# Side-chain swaps in a minibinder against an ArsR/SmtB regulator

The target was a metalloregulator of the ArsR/SmtB family of transcription factors, from Actinomycetota. The site addressed by the 83-residue minibinder centered on one target helix, flanked by loops and strands.

Target sequence: MPKDLNCCSPLSDQRLSKPNTEQLAVGFAALSDPIRLKVFNIIASSPTEEVCACNLVKPVGRSQPTVSHHLKVLREAGLITSTKRGTWVWYRINTDRLSELRDVLR

Starting binder: HLSKAERKAIYVQDLKEDSSYSYLTDEQRELVGDGFVEVAEKLKGKNQNEVEMKVFDPIVEAAVVLGKEEHKAFVNELIKELQ

The predicted pose of the binder on its target:
């Protein structure tokens, strides 16, 4: 990246546009709730980066309907993905989406 | 092995502690708790996580606008759709 220069030069449309700003804001808003951030962090910190929904209730410290709701919000924001394995749903971090948010903040 | 009343109390307390739902009254939280208990009982053995994702918002939103009997009927219709 060019370092310096130009407080008066326009920023590149390729780096950030209105649609990208709104999409990125959805991702950050989804992480702005303390319970939901805790859910996200438990998934991200799993040794396999994958967690069965049934195993989130105890470490989050909330009821299953509440945990399921926060998982829905995270999934709709694209921050986690899910896979059904028989009767169980497993969640993991969407690393591409997380990188998009991280890249804005570097 | 929690009773229905114990599970309802947990559901109600979670809503009380969640700032996103601070607009709910005590009566509305009771309705939501009753609805979550009914879903858990009637849809036992289904994929609970996915069921809960589908019903959470409708049950909460209905509690804001419906009285007790109408809310109960609404929840029963949701359950029928998922059976």

All structures and binding changes here were computed from predicted interfaces, not measured.

At the start, binder Tyr11, Phe36, Glu52 and Phe56 surrounded target Pro65, near the beginning of that helix. Binder Asp14 hydrogen-bonded to target Ser63 and Thr66, while binder Asn49 and Met53 lay against target Ser68 and Tyr91. Binder Glu17, Glu50 and Asp57 formed salt bridges with target Arg62, Arg75 and Lys72, respectively. Each candidate was compared with the parent, meaning the best design up to that point.

## S20D

S20D left computed binding essentially unchanged. In a binder loop, Ser20 had only grazed target Asp33. Aspartate formed a salt bridge with target Arg36 and a hydrogen bond with His69, but also brought a negative charge near Asp33. Attraction and repulsion may have cancelled, and the swap was not kept.

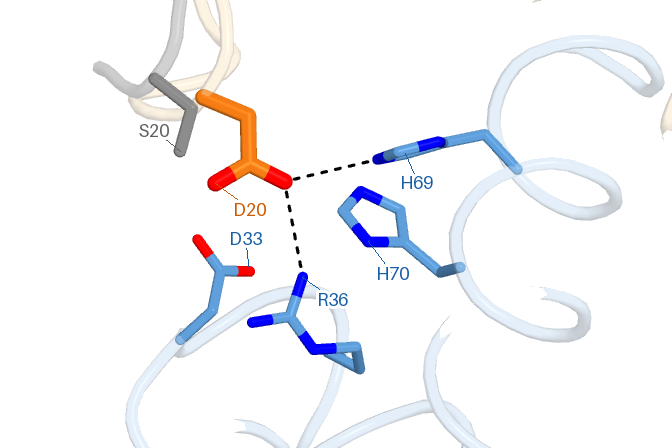
S20D, with the old side chain in gray, the new one in orange, and target Asp33, Arg36, His69 and His70 in blue. The close-ups each come from a single predicted structure, whose polar contacts are dashed; some don't hold up in repeat predictions, and the text doesn't count them.

## N49S

N49S was computed to be neutral and was set aside. Asn49, in binder helix 3, had hydrogen-bonded to target Ser68 and Tyr91 and rested against Ala53. The shorter serine hardly reached them, suggesting that those bonds contributed little net benefit in this parent.

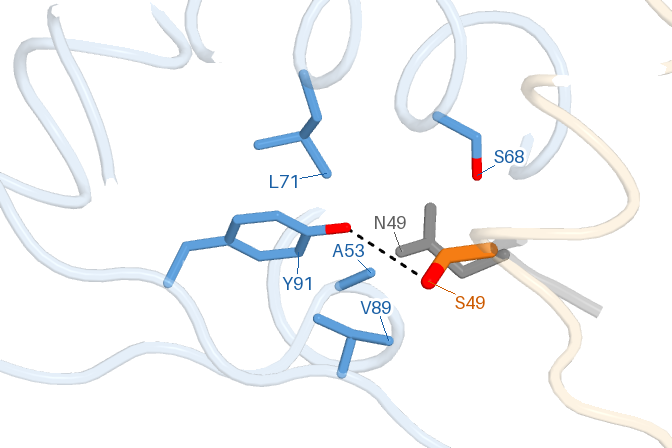
N49S beside target Ala53, Ser68 and Tyr91.

## E52R

E52R brought a large predicted loss and was discarded. Glu52 in binder helix 3 had hydrogen-bonded to target Gln64 and Ser68 and leaned on Pro65. With arginine, the binder could not be placed reliably. A long, positive side chain may fit poorly here, though no trustworthy contacts were available to check that.

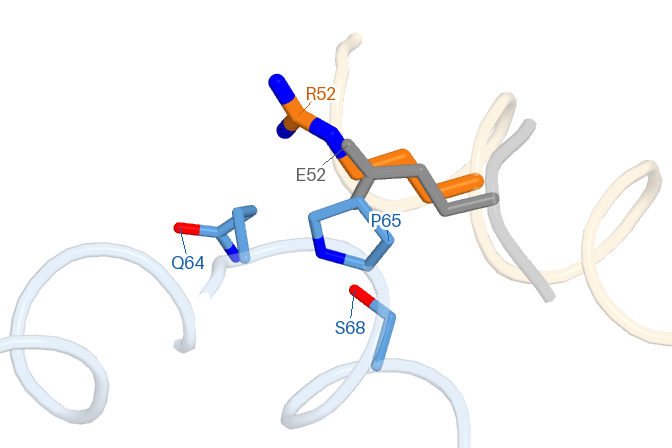
E52R with target Gln64, Pro65 and Ser68.

## F56Y

With F56Y, computed binding went up sharply, and this candidate became the parent. Phe56 in binder helix 3 had lain against target Pro65 and His69, whereas tyrosine covered Gln64, Pro65 and Ser68. An aromatic ring with a hydroxyl plausibly suits a proline surrounded by polar residues.

The binder also shifted. Its Asp18 and Ser19 gained hydrogen bonds to target His70 and Asp33, while its Asp14 and Tyr21 lost theirs to target Thr66 and His69. The gain may therefore reflect the whole rearrangement.

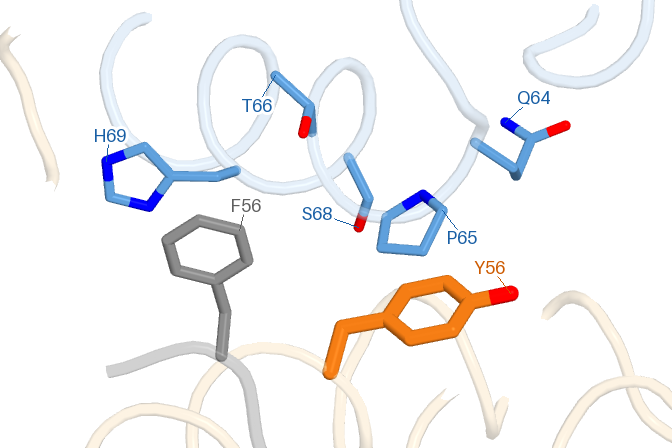
F56Y among target Gln64, Pro65, Ser68 and His69.

## Q48R

Q48R made the modelled interaction much weaker and was dropped. In the new parent, Gln48 at the start of binder helix 3 nestled against target Thr87 and Trp88, sharing a backbone hydrogen bond with Thr87. Arginine only brushed target Gln64 and Thr87, and binder Asn49 lost its hold on the same region. The swap apparently disturbed its neighbor as well.

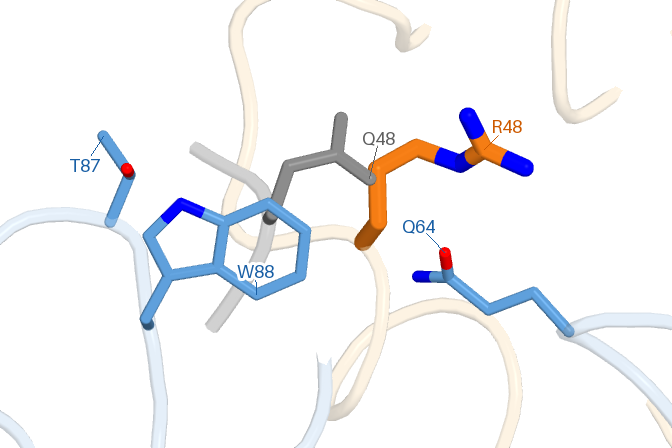
Q48R near target Gln64, Thr87 and Trp88.

## N49L

N49L was computed to be unfavorable, so asparagine stayed. In this parent, binder Asn49 contacted target Lys84, Thr87 and Trp88 and hydrogen-bonded to the backbone of Gly86 and Thr87. Leucine settled instead against target Ala53, Val57, Gln64 and Ser68 as the binder moved. Since serine had been tolerated, albeit in an earlier parent, the position may prefer a small polar residue.

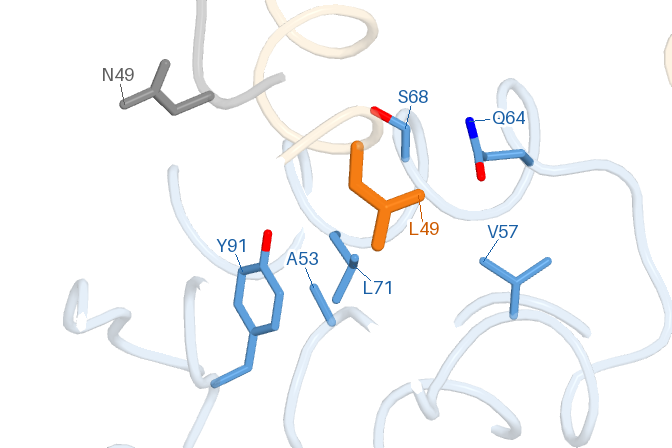
N49L, with the old binder overlaid on the new pose, beside target Ala53, Val57, Gln64 and Ser68.

## Y21Q

The Y21Q candidate was less likely to bind, by the model, and went no further. Tyr21 in the binder loop had rested on target His69, which glutamine scarcely reached. The binder shifted, and its Gln48 left target Thr87 and Trp88. A flexible amide was probably a poor substitute for a broad ring against histidine.

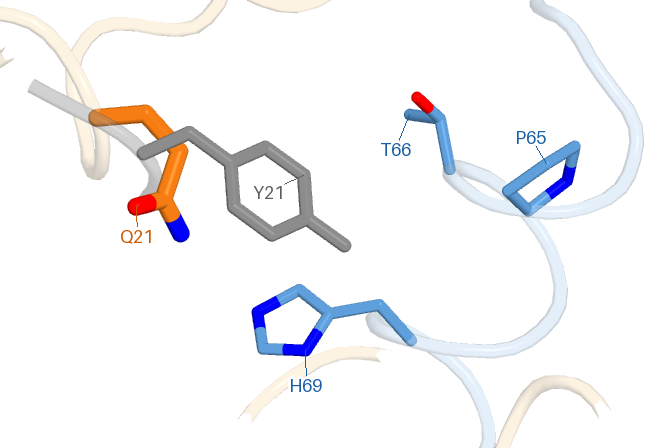
Y21Q with target Pro65, Thr66 and His69.

## F36K

Computed binding fell steeply with F36K, which was rejected. Phe36 in binder helix 2 had pressed against target Pro65, and the lysine candidate gave no dependable pose. Proline's nonpolar ring pairs well with aromatic faces, so a charged chain likely spoiled that patch, or perhaps the binder's own packing.

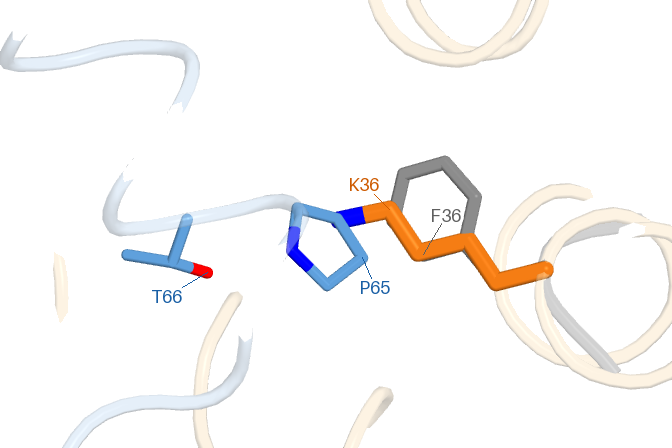
F36K, superimposed on the parent's pose, near target Pro65 and Thr66.

## E52Q

E52Q made no appreciable difference to predicted binding, and the parent stood. Binder Glu52 now lay against target Val89 and Tyr91, hydrogen-bonding to the latter. Glutamine contacted target Ser68 and Trp88 instead. The two side chains have nearly the same shape, so the negative charge appeared dispensable.

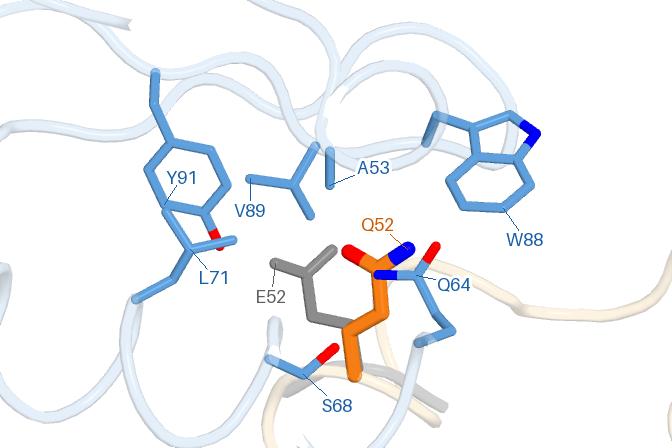
E52Q among target Ser68, Trp88, Val89 and Tyr91.

## Y21I

Y21I gave a predicted loss and was not retained. Unlike the tyrosine against target His69, isoleucine found no lasting contact. The pose changed, and binder Ser19 lost its hydrogen bond to target Asp33. Neither a polar nor an aliphatic replacement had matched tyrosine, pointing to the value of its ring or reach.

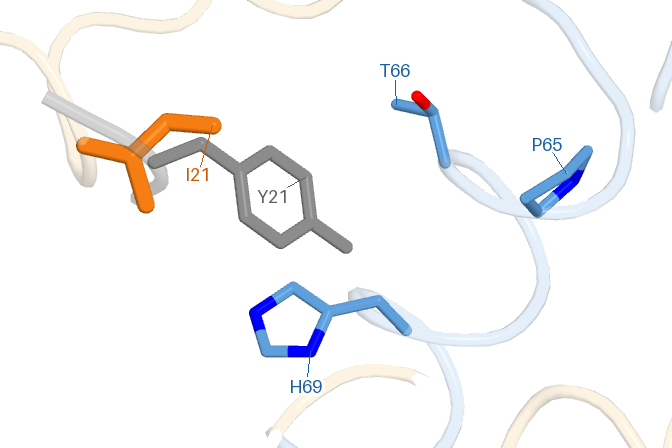
Y21I near target Pro65, Thr66 and His69.

## Q48M

The modelled interaction got weaker with Q48M, so glutamine remained. Methionine only skimmed target Gln64, giving up the packing against Thr87 and Trp88 and the backbone hydrogen bond. As with arginine, changing the side chain cost a backbone contact, perhaps because glutamine helped position this end of the binder helix.

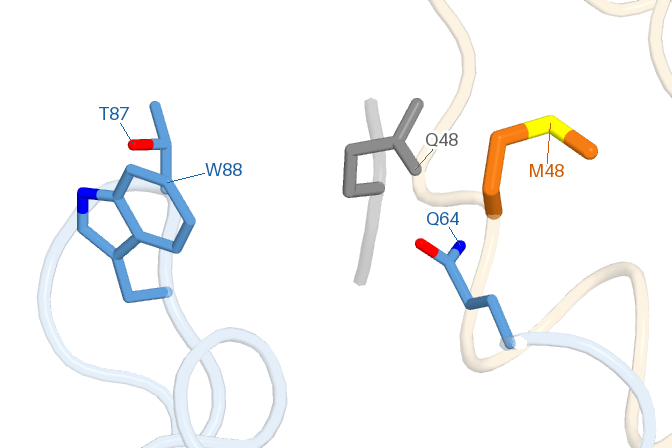
Q48M beside target Gln64, Thr87 and Trp88.

## E52I

E52I was computed to be strongly unfavorable and was discarded. Isoleucine traded glutamate's contacts with target Val89 and Tyr91 for packing against Pro65 and Ser68. The binder moved, and its Gln48 let go of target Thr87. Because neutral glutamine had been tolerated, isoleucine's shape, branched close to the backbone, was a likelier cause than the missing charge.

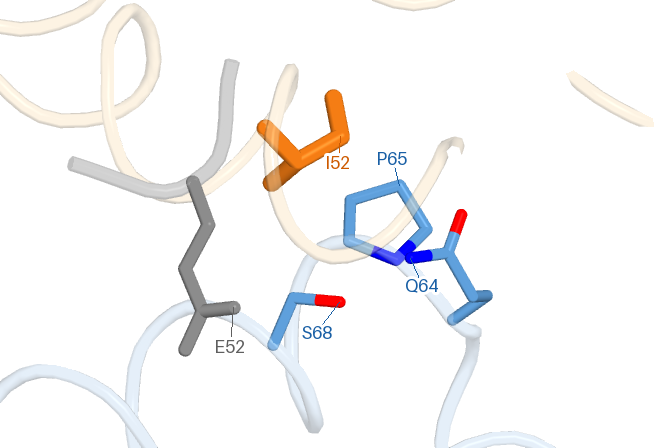
E52I, with the old binder overlaid on the new pose, near target Gln64, Pro65 and Ser68.

## Y56V

Y56V sent computed binding far down, and tyrosine was retained. Valine still touched target Pro65 but no longer reached Gln64 or Ser68, and binder Gln48 lost target Thr87 and Trp88. Together with the earlier phenylalanine, this suggested that the position needed a large ring, preferably with a polar tip.

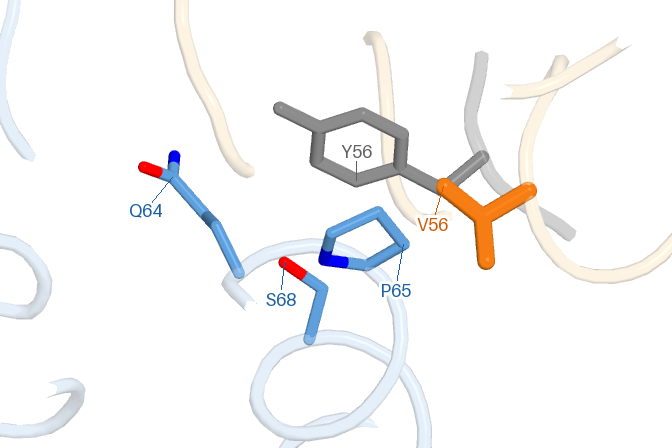
Y56V facing target Gln64, Pro65 and Ser68.

## E52F

E52F produced a predicted gain and joined F56Y in a new parent. Phenylalanine gave up glutamate's contacts with target Val89 and Tyr91 and lay against Pro65. As the binder shifted, its Asp14 gained a salt bridge to target Arg62 and recovered its hydrogen bond to Thr66. Binder Asp18, Ser19 and Gln48 lost hydrogen bonds in exchange.

Isoleucine had also reached target Pro65, so the flat aromatic face probably mattered more than hydrophobicity alone. The backbone bond from binder Gln48 to target Thr87, missing in several weaker candidates, was evidently not essential.

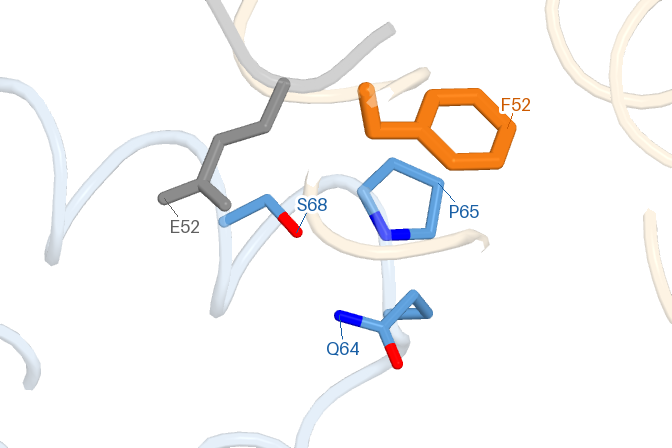
E52F, with the old binder overlaid on the new pose, beside target Gln64, Pro65 and Ser68.

## A40E

Computed binding held level with A40E, which was not adopted. Neither alanine nor glutamate at this position in binder helix 2 made a persistent target contact, so the added charge presumably had no partner.

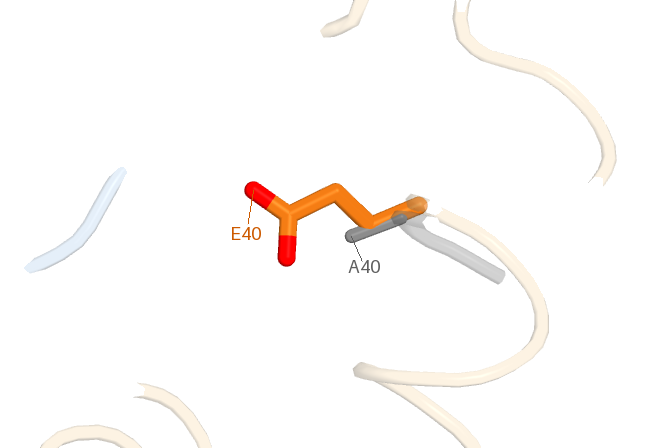
A40E, with no target residue close enough to draw.

## D14F

D14F made the candidate far less likely to bind, by the model, and was rejected. Asp14 in binder helix 1 had formed a salt bridge with target Arg62 and hydrogen bonds with Thr66 and both the side chain and backbone of Ser63. No reliable pose emerged with phenylalanine. A carboxylate suits the exposed hydrogen-bond donors at the start of a helix, a role that a bulky nonpolar ring presumably could not fill.

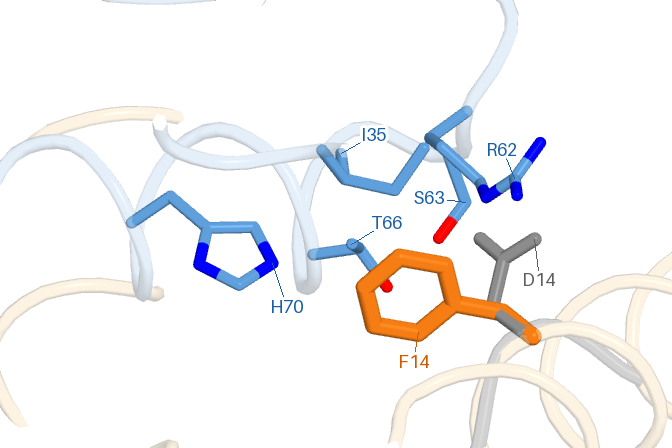
D14F, superimposed on the parent's pose, among target Arg62, Ser63 and Thr66.

## G67D

G67D brought neither a predicted gain nor a loss, and the parent was unchanged. This binder loop position had no stable contact with the target as either glycine or aspartate.

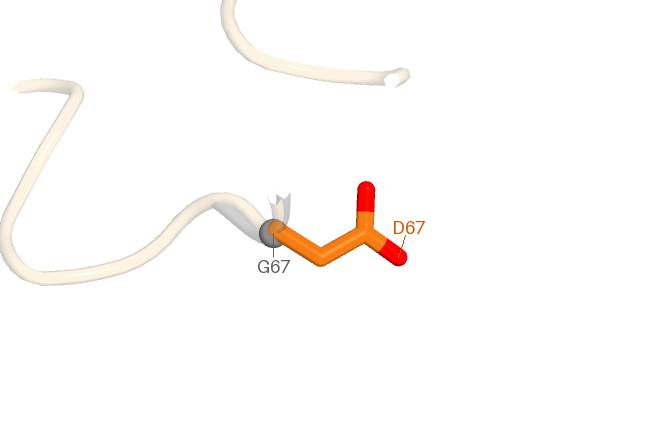
G67D, with no target residue within drawing range.

## A73K

With A73K, the modelled interaction stayed about as strong, and the swap was left out. Like alanine, lysine in binder helix 4 made no consistent target contact, which probably explains the indifference.

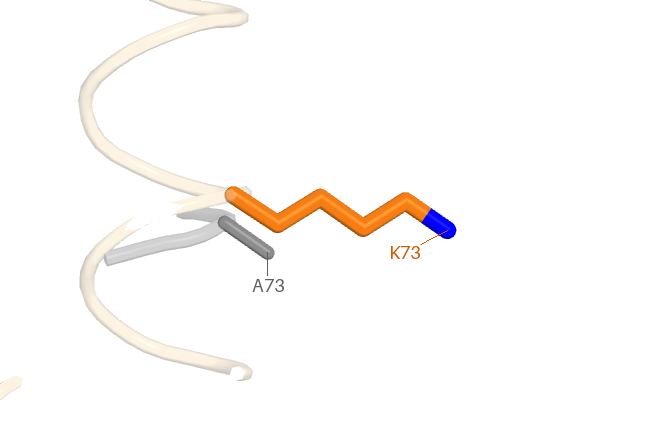
A73K, with no target residue near enough to show.

## E17I

E17I was computed to be roughly neutral and was not carried forward. Glu17 in binder helix 1 had formed a salt bridge with target Arg62, which isoleucine only grazed. That bridge may have added little because binder Asp14 also paired with the same arginine.

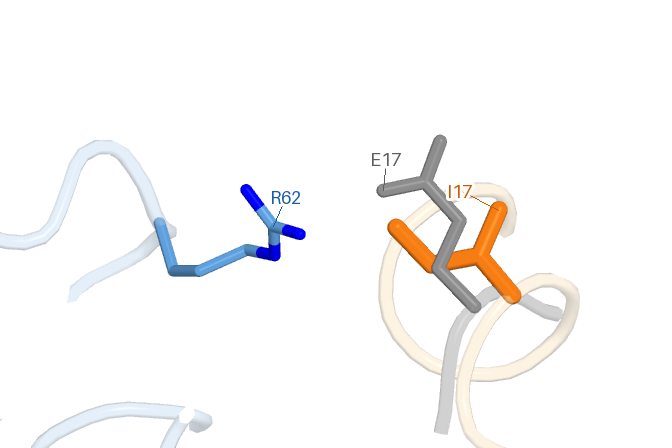
E17I next to target Arg62.

## The design with F56Y and E52F

The best design overall carried F56Y and E52F. It showed a large predicted gain over the starting binder, and its interface was modelled with confidence.

Final binder: HLSKAERKAIYVQDLKEDSSYSYLTDEQRELVGDGFVEVAEKLKGKNQNEVFMKVYDPIVEAAVVLGKEEHKAFVNELIKELQ

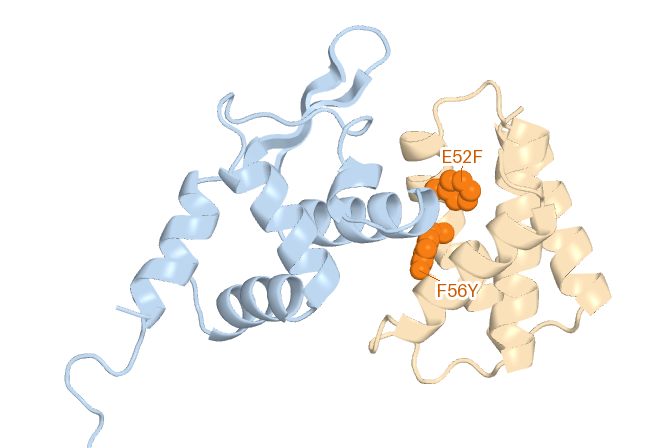
The whole final complex, with the target in pale blue, the binder in pale orange, and the F56Y and E52F side chains as orange spheres.

## What this target wants from a binder

The predictions favored aromatic rings around target Pro65, supplied by binder Tyr11, Phe36, Phe52 and Tyr56, with binder Tyr21 and Tyr56 against target His69. Beside that cluster, they favored a small acidic residue at binder position 14, engaging target Arg62, Ser63 and Thr66. Glutamine was preferred at binder position 48, and a small polar side chain appeared suitable at 49. Binder Met53 added packing, and Glu50 and Asp57 paired with target Lys84 and Lys72, although these binder positions, like Tyr11, were never varied.

The predictions argued against replacing the binder's rings at 21, 36 or 56 with nonaromatic side chains. They also disfavored arginine or methionine at 48, leucine at 49, arginine or isoleucine at 52, and phenylalanine at 14. Charges added away from the interface made little difference. Both predicted gains came from fitting a suitable aromatic side chain against target Pro65.